Researcher: The target is a ribosomal protein L7Ae family protein from Clostridia: MNEKILSFLGLARRAGRLSLGFDPAVDAMIHGRSRLLLLCNDLSERSRSKILKIVERTKTETISLNISMNEVGMAIGKTSGIISVDDEGFAKKLVMLCNDMTGGN

The starting design is a 72-residue minibinder: SVIKKAKIALTLLEITEKDPDPDLFKLAQRNMKIVIKALKEGKVTPEVIRIADEALAKYEKLKKIYEAMENN

Predicted structure:
């Protein structure tokens, strides 16, 4: 279930530690604020291709979520396919949650 | 701020120089227009001028290339 990830994204949003959408995420990545970039599973291939060029340049840790933009929108109050997590603590917890969801087995 | 916009523009120009992307170039261009306006008004620091000069040189070079793509 994606509920733990979505619930934690809601907490990070209320703490003011997310940059949402393409332009805010690019700003965060280029200026070194971004600690983790999350991409929704229904982000267009064009948007994904564009943001990944910036990821390559900035070496930002990036996870592709099995979560839709609509699910994110319902959890945090804004529909977005690109989410920058601008805090190391929140980013580490989200990485742990994402790894648990994949199972690894 | 103007220095942040100049840094964004320079980074995107460097990316699109190596890996052409008209949409990323247009984003760089939007940021460059703000930087150019600030330079014309003369209300910039030496740090802004240094970054902006590098960005402007790449911008003018790449602008010609991207405009030629538009006119095929």
């Amino acid at each position: 279930m994606n509920e733990k990830i979505l619930s934690f994204l809601g907490l990070a949003r209320r703490a003011g530690r997310l940059s949402l959408g393409f332009d805010p995420a690019v700003d965060a990545m280029i200026h070194g604020r971004s600690r983790l970039l999350l991409l929704c599973n229904d982000l267009s291939e064009r948007s994904r291709s564009k943001i990944l060029k910036i990821v390559e340049r900035t070496k930002t840790e990036t996870i592709s979520l099995n979560i839709s933009m609509n699910e994110v929108g319902m959890a945090i109050g804004k529909t977005s396919g690109i989410i920058s997590v601008d805090d190391e603590g929140f980013a580490k917890k989200l990485v742990m949650l994402c790894n648990d969801m994949t199972g690894g087995n | 701020s103007v220095i942040k916009k100049a840094k964004i523009a320079l980074t995107l120009l460097e990316i699109t120089e190596k890996d052409p992307d008209p949409d990323l170039f247009k984003l760089a261009q939007r940021n460059m227009k703000i930087v150019i306006k600030a330079l014309k008004e003369g209300k910039v620091t030496p740090e802004v001028i240094r970054i902006a000069d590098e960005a402007l040189a790449k911008y003018e070079k790449l602008k010609k290339i991207y405009e030629a793509m538009e006119n095929n």

What does the site look like?

Modeller: It is mostly helical. The target offers hydrophobic side chains such as F22, I30 and I54, a basic stretch of R46, K50, K53 and R57, and the polar D23, D27 and H31. The binder meets them with its first two helices and the loop between. Every structure and binding outcome here comes from computation, not experiment.

Researcher: Binder I15, in helix 1, rests against target I54 and R57. Does I15→L improve binding?

Modeller: No, it is predicted to make binding far worse than the starting design, which remains our reference, the best so far. The mutant has no reliable placement on the target. Leucine is just as large and similarly hydrophobic, so isoleucine's shape, branched close to the backbone, probably matters.

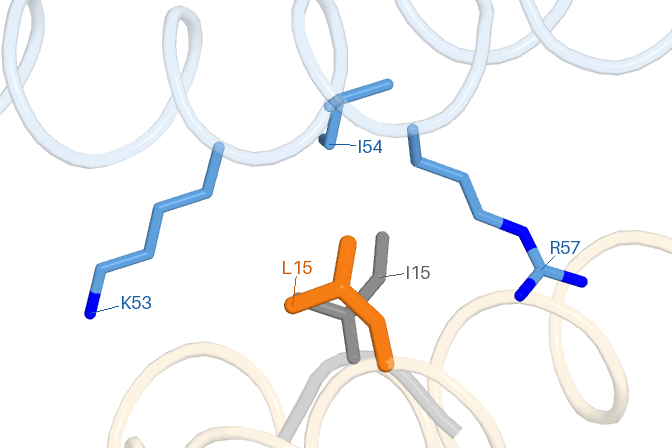
I15→L, with the old side chain in gray, the new one in orange, and target K53, I54 and R57 in blue. The close-ups each come from a single predicted structure, whose polar contacts are dashed; the text counts only contacts that most of the models share.

Researcher: In binder helix 2, L24 contacts target F22, K50 and K53, while L27 only grazes target F22 and D23. Does L24→V/L27→G render the binder less effective?

Modeller: Yes, far less effective in the prediction, with no dependable bound arrangement. Both replacements remove hydrophobic surface, and glycine may also loosen the helix, but their effects cannot be separated.

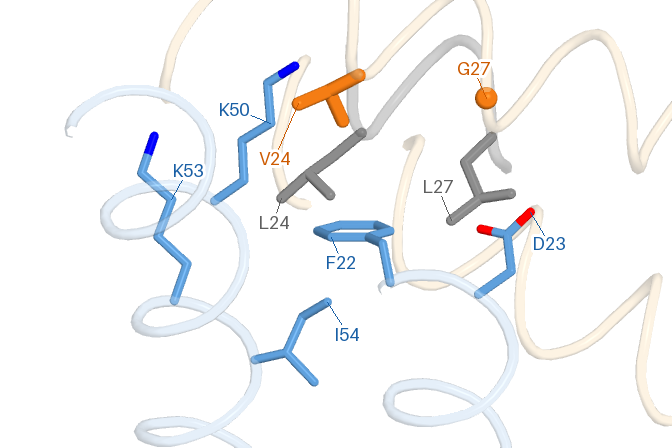
L24→V/L27→G with target F22, D23, K50, K53 and I54.

Researcher: Now binder L27 alone, with its slight contact to target F22 and D23. Briefly: L27→Y and binding?

Modeller: It improves predicted binding, and this mutant becomes the reference. Y27 lies against target F22, D23 and V26, and binder L24 gains contact with target I54. The longer, aromatic side chain probably covers surface that leucine hardly reaches.

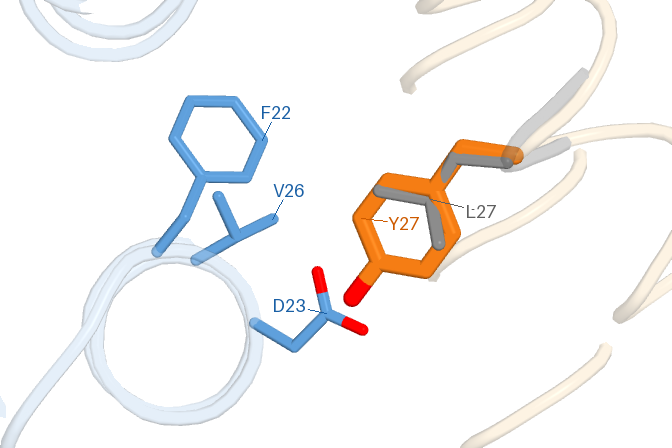
L27→Y with target F22, D23 and V26.

Researcher: Binder K7, in helix 1, just brushes target I30 and H31. Does K7→N weaken or strengthen the association?

Modeller: It strengthens the modelled association, so N7 joins Y27 in the reference. N7 sits against target H31 and hydrogen-bonds to it, suggesting that a short amide suits this histidine better than a long, flexible lysine. Elsewhere, target R46 gains a salt bridge from binder D21 and packing from binder D23, while binder L24 loses target I54.

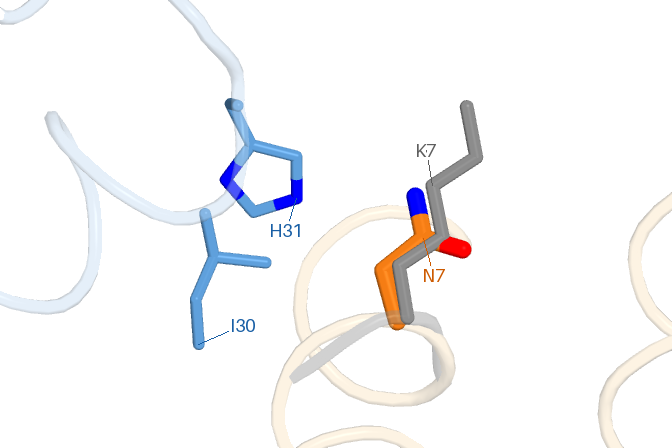
K7→N with target I30 and H31.

Researcher: Binder L24 still lies against target F22, K50 and K53. Does L24→T make a better or a worse binder?

Modeller: A much worse one is predicted, and no convincing complex emerges. Threonine is shorter and more polar, so it probably cannot replace leucine against an aromatic ring and the hydrocarbon stems of the lysines.

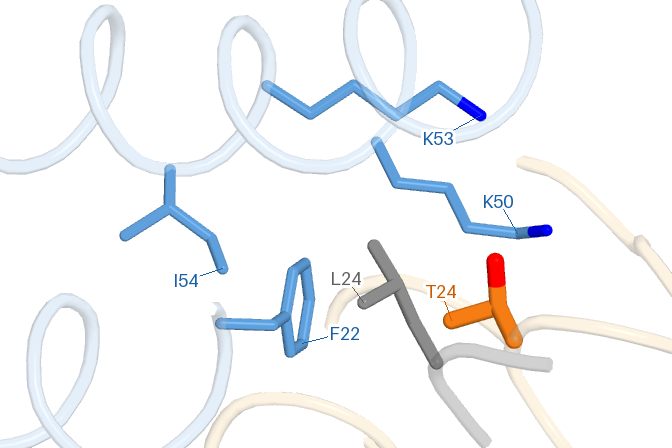
L24→T with target F22, K50, K53 and I54.

Researcher: Binder K61, in helix 3, has no lasting contact with the target. Does K61→E improve binding?

Modeller: No, it is computed to be roughly neutral, and the reference keeps K61. E61 also stays clear of the target, which likely explains why the charge reversal is tolerated. Binder D23 stops packing against target R46, at no evident cost.

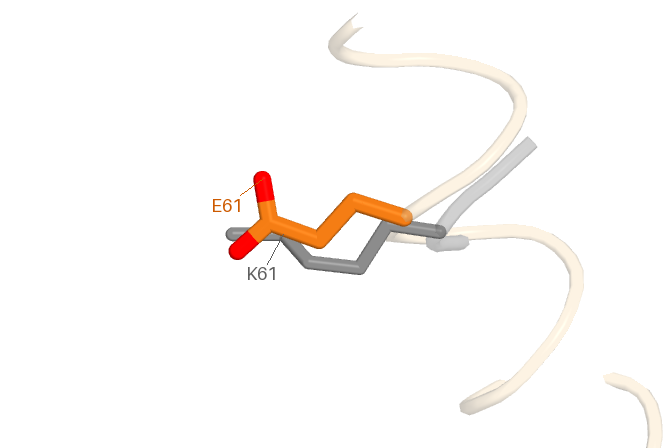
K61→E, with no target residue close enough to draw.

Researcher: Binder Y27 covers target F22, D23 and V26. Does Y27→W render the binder less effective?

Modeller: Yes, predicted binding falls sharply, and the binder's position becomes uncertain. An aromatic ring is apparently not enough. Tryptophan's broader, fused rings may not fit where tyrosine does.

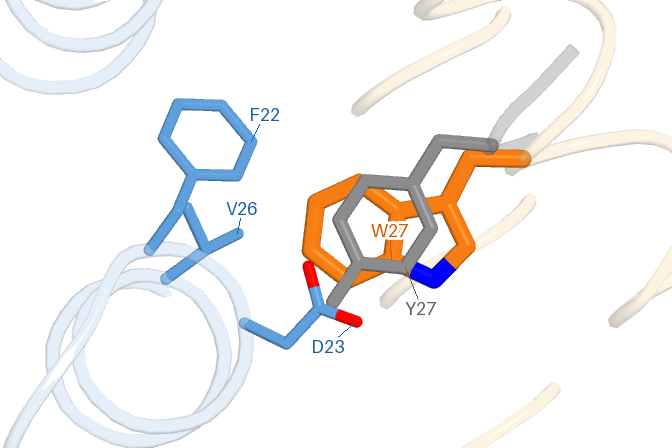
Y27→W with target F22, D23 and V26.

Researcher: Binder T11, in helix 1, touches target I30 and R57, and D21, in the binder's loop, forms salt bridges with target R46 and K53. Briefly: T11→I/D21→N and binding?

Modeller: The pair greatly impairs predicted binding. I11 keeps threonine's partners, but N21 only skims target K50 and K53. Binder D19 loses its packing against target K53, and binder D23 loses its packing against target R46 and its bridge to K50. A new hydrogen bond from binder Y27 to target D23 does not compensate. The lost loop charge is a plausible cause, though neither replacement is isolated.

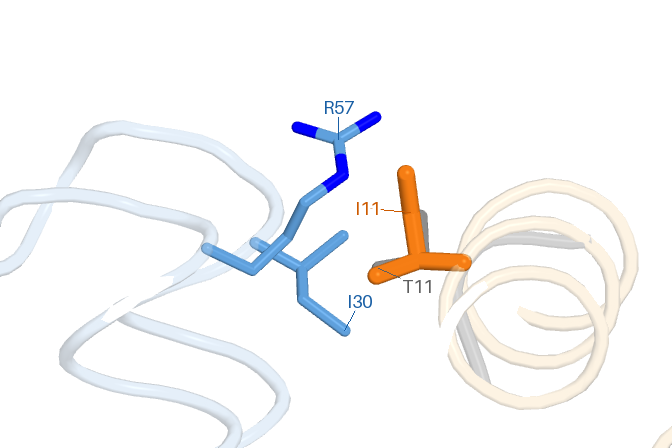
T11→I with target I30 and R57.

Researcher: Back to binder Y27, against target F22, D23 and V26. Does Y27→H weaken or strengthen the association?

Modeller: It weakens the computed association greatly. H27 keeps target F22 and hydrogen-bonds to target D23, but loses V26. Helix 1 changes partners too: binder K4 trades packing on target H31 for D27, binder I8 leaves target I30 and H31 for D23, and binder K5 forms a salt bridge with that same aspartate. The smaller, more polar ring may let the binder slip along the site.

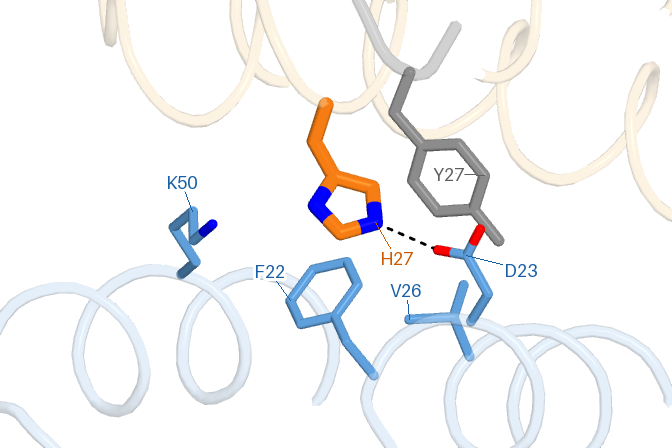
Y27→H with target F22, D23, V26 and K50.

Researcher: Neither binder Q29, in helix 2, nor I49, in helix 3, consistently touches the target. Does Q29→E/I49→R make a better or a worse binder?

Modeller: A better one by prediction, so the reference now carries E29 and R49 alongside N7 and Y27. Neither new residue makes steady contact. Binder D23 shifts its packing from target R46 to K50, and binder D21 loses its bridge to target R46. These contacts do not explain the gain, and neither replacement can be credited alone.

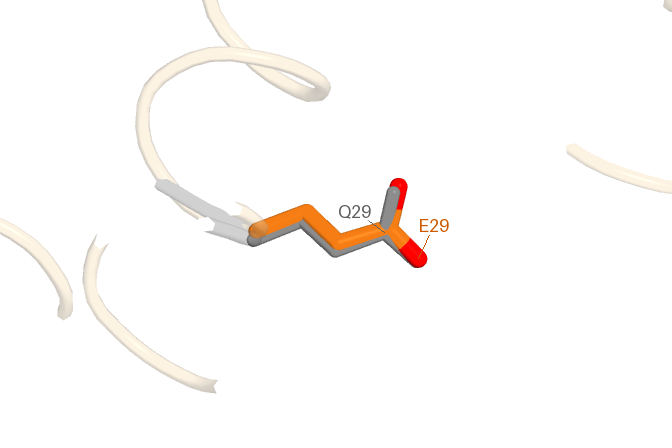
Q29→E, with no target residue close enough to draw.

Researcher: Binder T11 contacts target I30 and R57. Binder D23, in helix 2, forms salt bridges with target R46 and K50 and leans on the latter. Does T11→D/D23→N improve binding?

Modeller: No, binding is expected to be far worse, and there is no trustworthy pose. Placing a charge beside target I30 could be costly, as could neutralizing the partner of target R46 and K50.

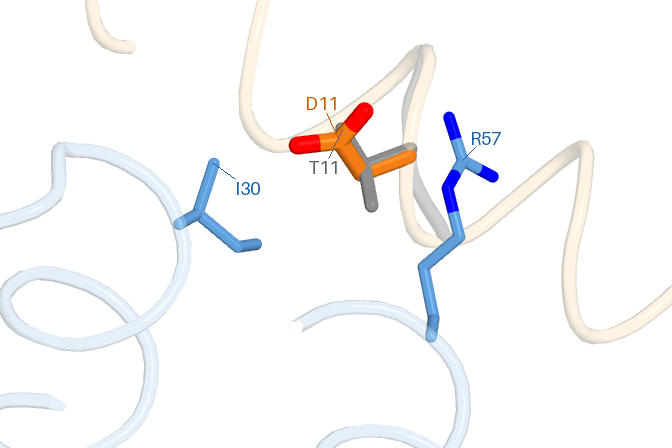
T11→D with target I30 and R57, the mutant laid onto the earlier design's pose.

Researcher: Binder K4, in helix 1, touches target H31 and sits near the like charge of target R33. Binder Y27 meets target F22, D23 and V26. Does K4→Q/Y27→L render the binder less effective?

Modeller: Yes, it is predicted to be less effective. Q4 contacts target H31 and has a backbone hydrogen bond to it, but binder N7 loses its own bond there. L27 again only grazes target F22 and D23. Given the earlier gain from tyrosine, its removal probably contributes, while the effect of Q4 alone is unknown.

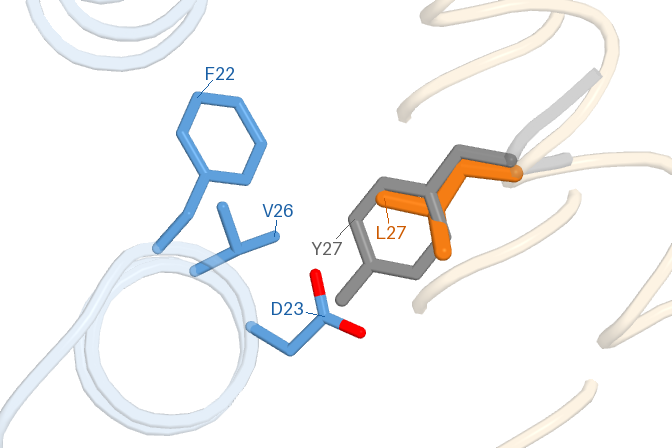
Y27→L with target F22, D23 and V26.

Researcher: In the reference, binder D21 has a salt bridge to target K53. Briefly: D21→P and binding?

Modeller: It severely impairs modelled binding. P21 has no stable target contact, and target K53 loses packing from binder L24 while gaining it from binder I15. Both mutants lacking this aspartate fare badly, which suggests its charge matters, though proline may also reshape the loop.

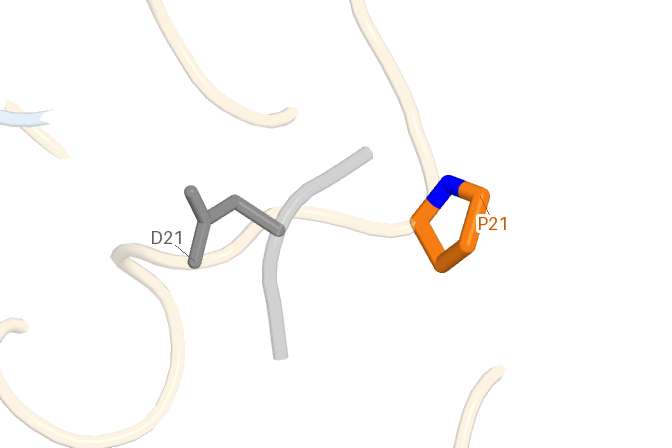
D21→P, with the old binder laid onto the new pose and no target residue close enough to draw.

Researcher: Binder N7 hydrogen-bonds to target H31, and binder I15 rests on target I54 and R57. Does N7→Y/I15→D weaken or strengthen the association?

Modeller: It weakens the predicted association greatly, leaving no well-defined complex. Tyrosine removes the amide that pairs with target H31, and aspartate puts a charge beside hydrophobic target I54. Either or both could be responsible.

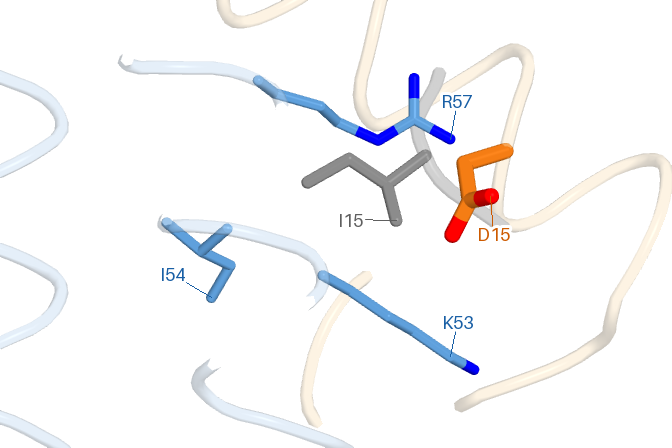
I15→D with target K53, I54 and R57.

Researcher: Take binder I15, on target I54 and R57, together with binder D23, paired with target R46 and K50. Does I15→M/D23→G make a better or a worse binder?

Modeller: A far worse binder is predicted, with no reliable docking. Methionine lacks isoleucine's compact branching, while glycine removes the salt-bridging group and may destabilize helix 2. Their shares of the loss are unclear.

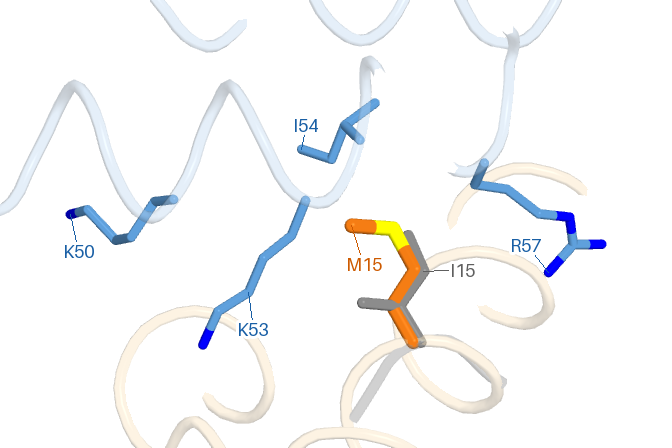
I15→M with target K50, K53, I54 and R57, the mutant laid onto the earlier design's pose.

Researcher: Does I15→A alone, at that same contact with target I54 and R57, improve binding?

Modeller: No, computed binding is far worse, and the binder cannot be placed with confidence. Alanine probably leaves a gap. Together with the leucine result, this suggests that the position needs both isoleucine's bulk and its shape.

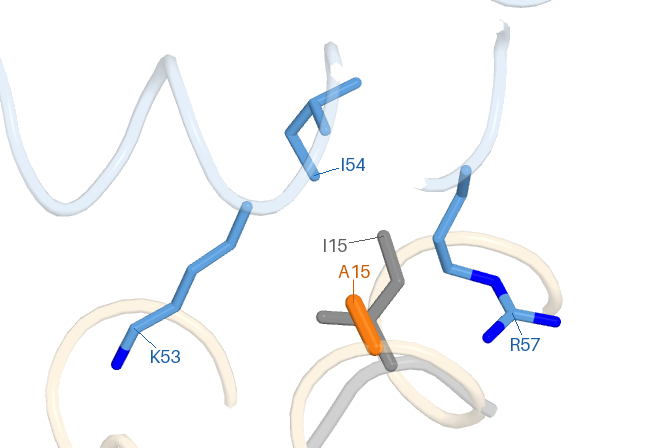
I15→A with target K53, I54 and R57.

Researcher: Binder D19, in the loop, lies against target K53 and forms a salt bridge with it. Binder L24 touches target F22, K50 and K53. Does D19→R/L24→Y render the binder less effective?

Modeller: Yes, far less effective by prediction, with no credible bound structure. Arginine may repel target K53, and tyrosine may crowd the space that leucine fills, but the pair does not show which matters more.

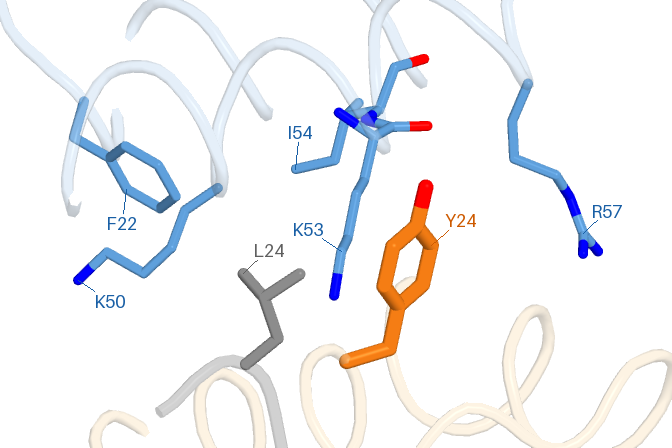
L24→Y with target F22, K50, K53, I54 and R57.

Researcher: Which design is best overall?

Modeller: The one carrying K7→N/L27→Y/Q29→E/I49→R. It is predicted to bind far better than the start, with a confidently modelled interface. Its sequence is: SVIKKANIALTLLEITEKDPDPDLFKYAERNMKIVIKALKEGKVTPEVRRIADEALAKYEKLKKIYEAMENN

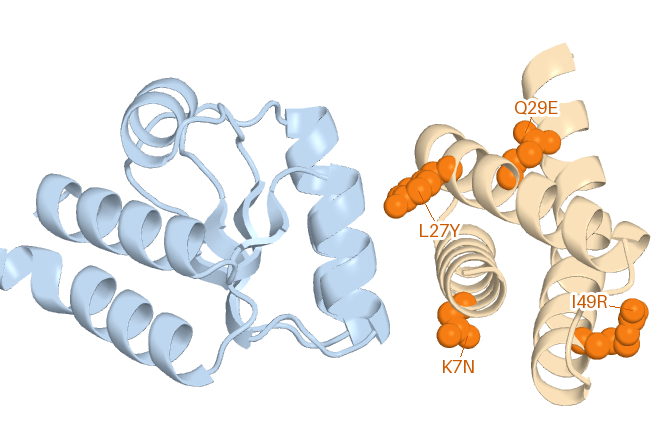
The whole final complex, with the target pale blue, the binder pale orange, and side chains that differ from the start as orange spheres.

Researcher: What does this target want from a binder?

Modeller: The predictions favor closely fitted hydrophobic contacts with complementary charges around them. On binder helix 1, I8 and T11 meet target I30, and L12 and I15 meet target I54, although I8 and L12 are never varied. Isoleucine is preferred at binder position 15, and asparagine at 7 for its hydrogen bond to target H31. On binder helix 2, they favor leucine at 24, against target F22, K50 and K53, and tyrosine at 27, across target F22, D23 and V26.

The binder's acidic E14, D19, D21 and D23 pair with the target's basic stretch, with the most direct evidence for D21, while binder R30 pairs with target D23. Binder E29 and R49 are favored together, for reasons the contacts leave open.

The predictions argue against shrinking or reshaping binder I15, shortening L24, exchanging Y27 for a larger or smaller ring, and removing negative charge opposite the target's basic stretch.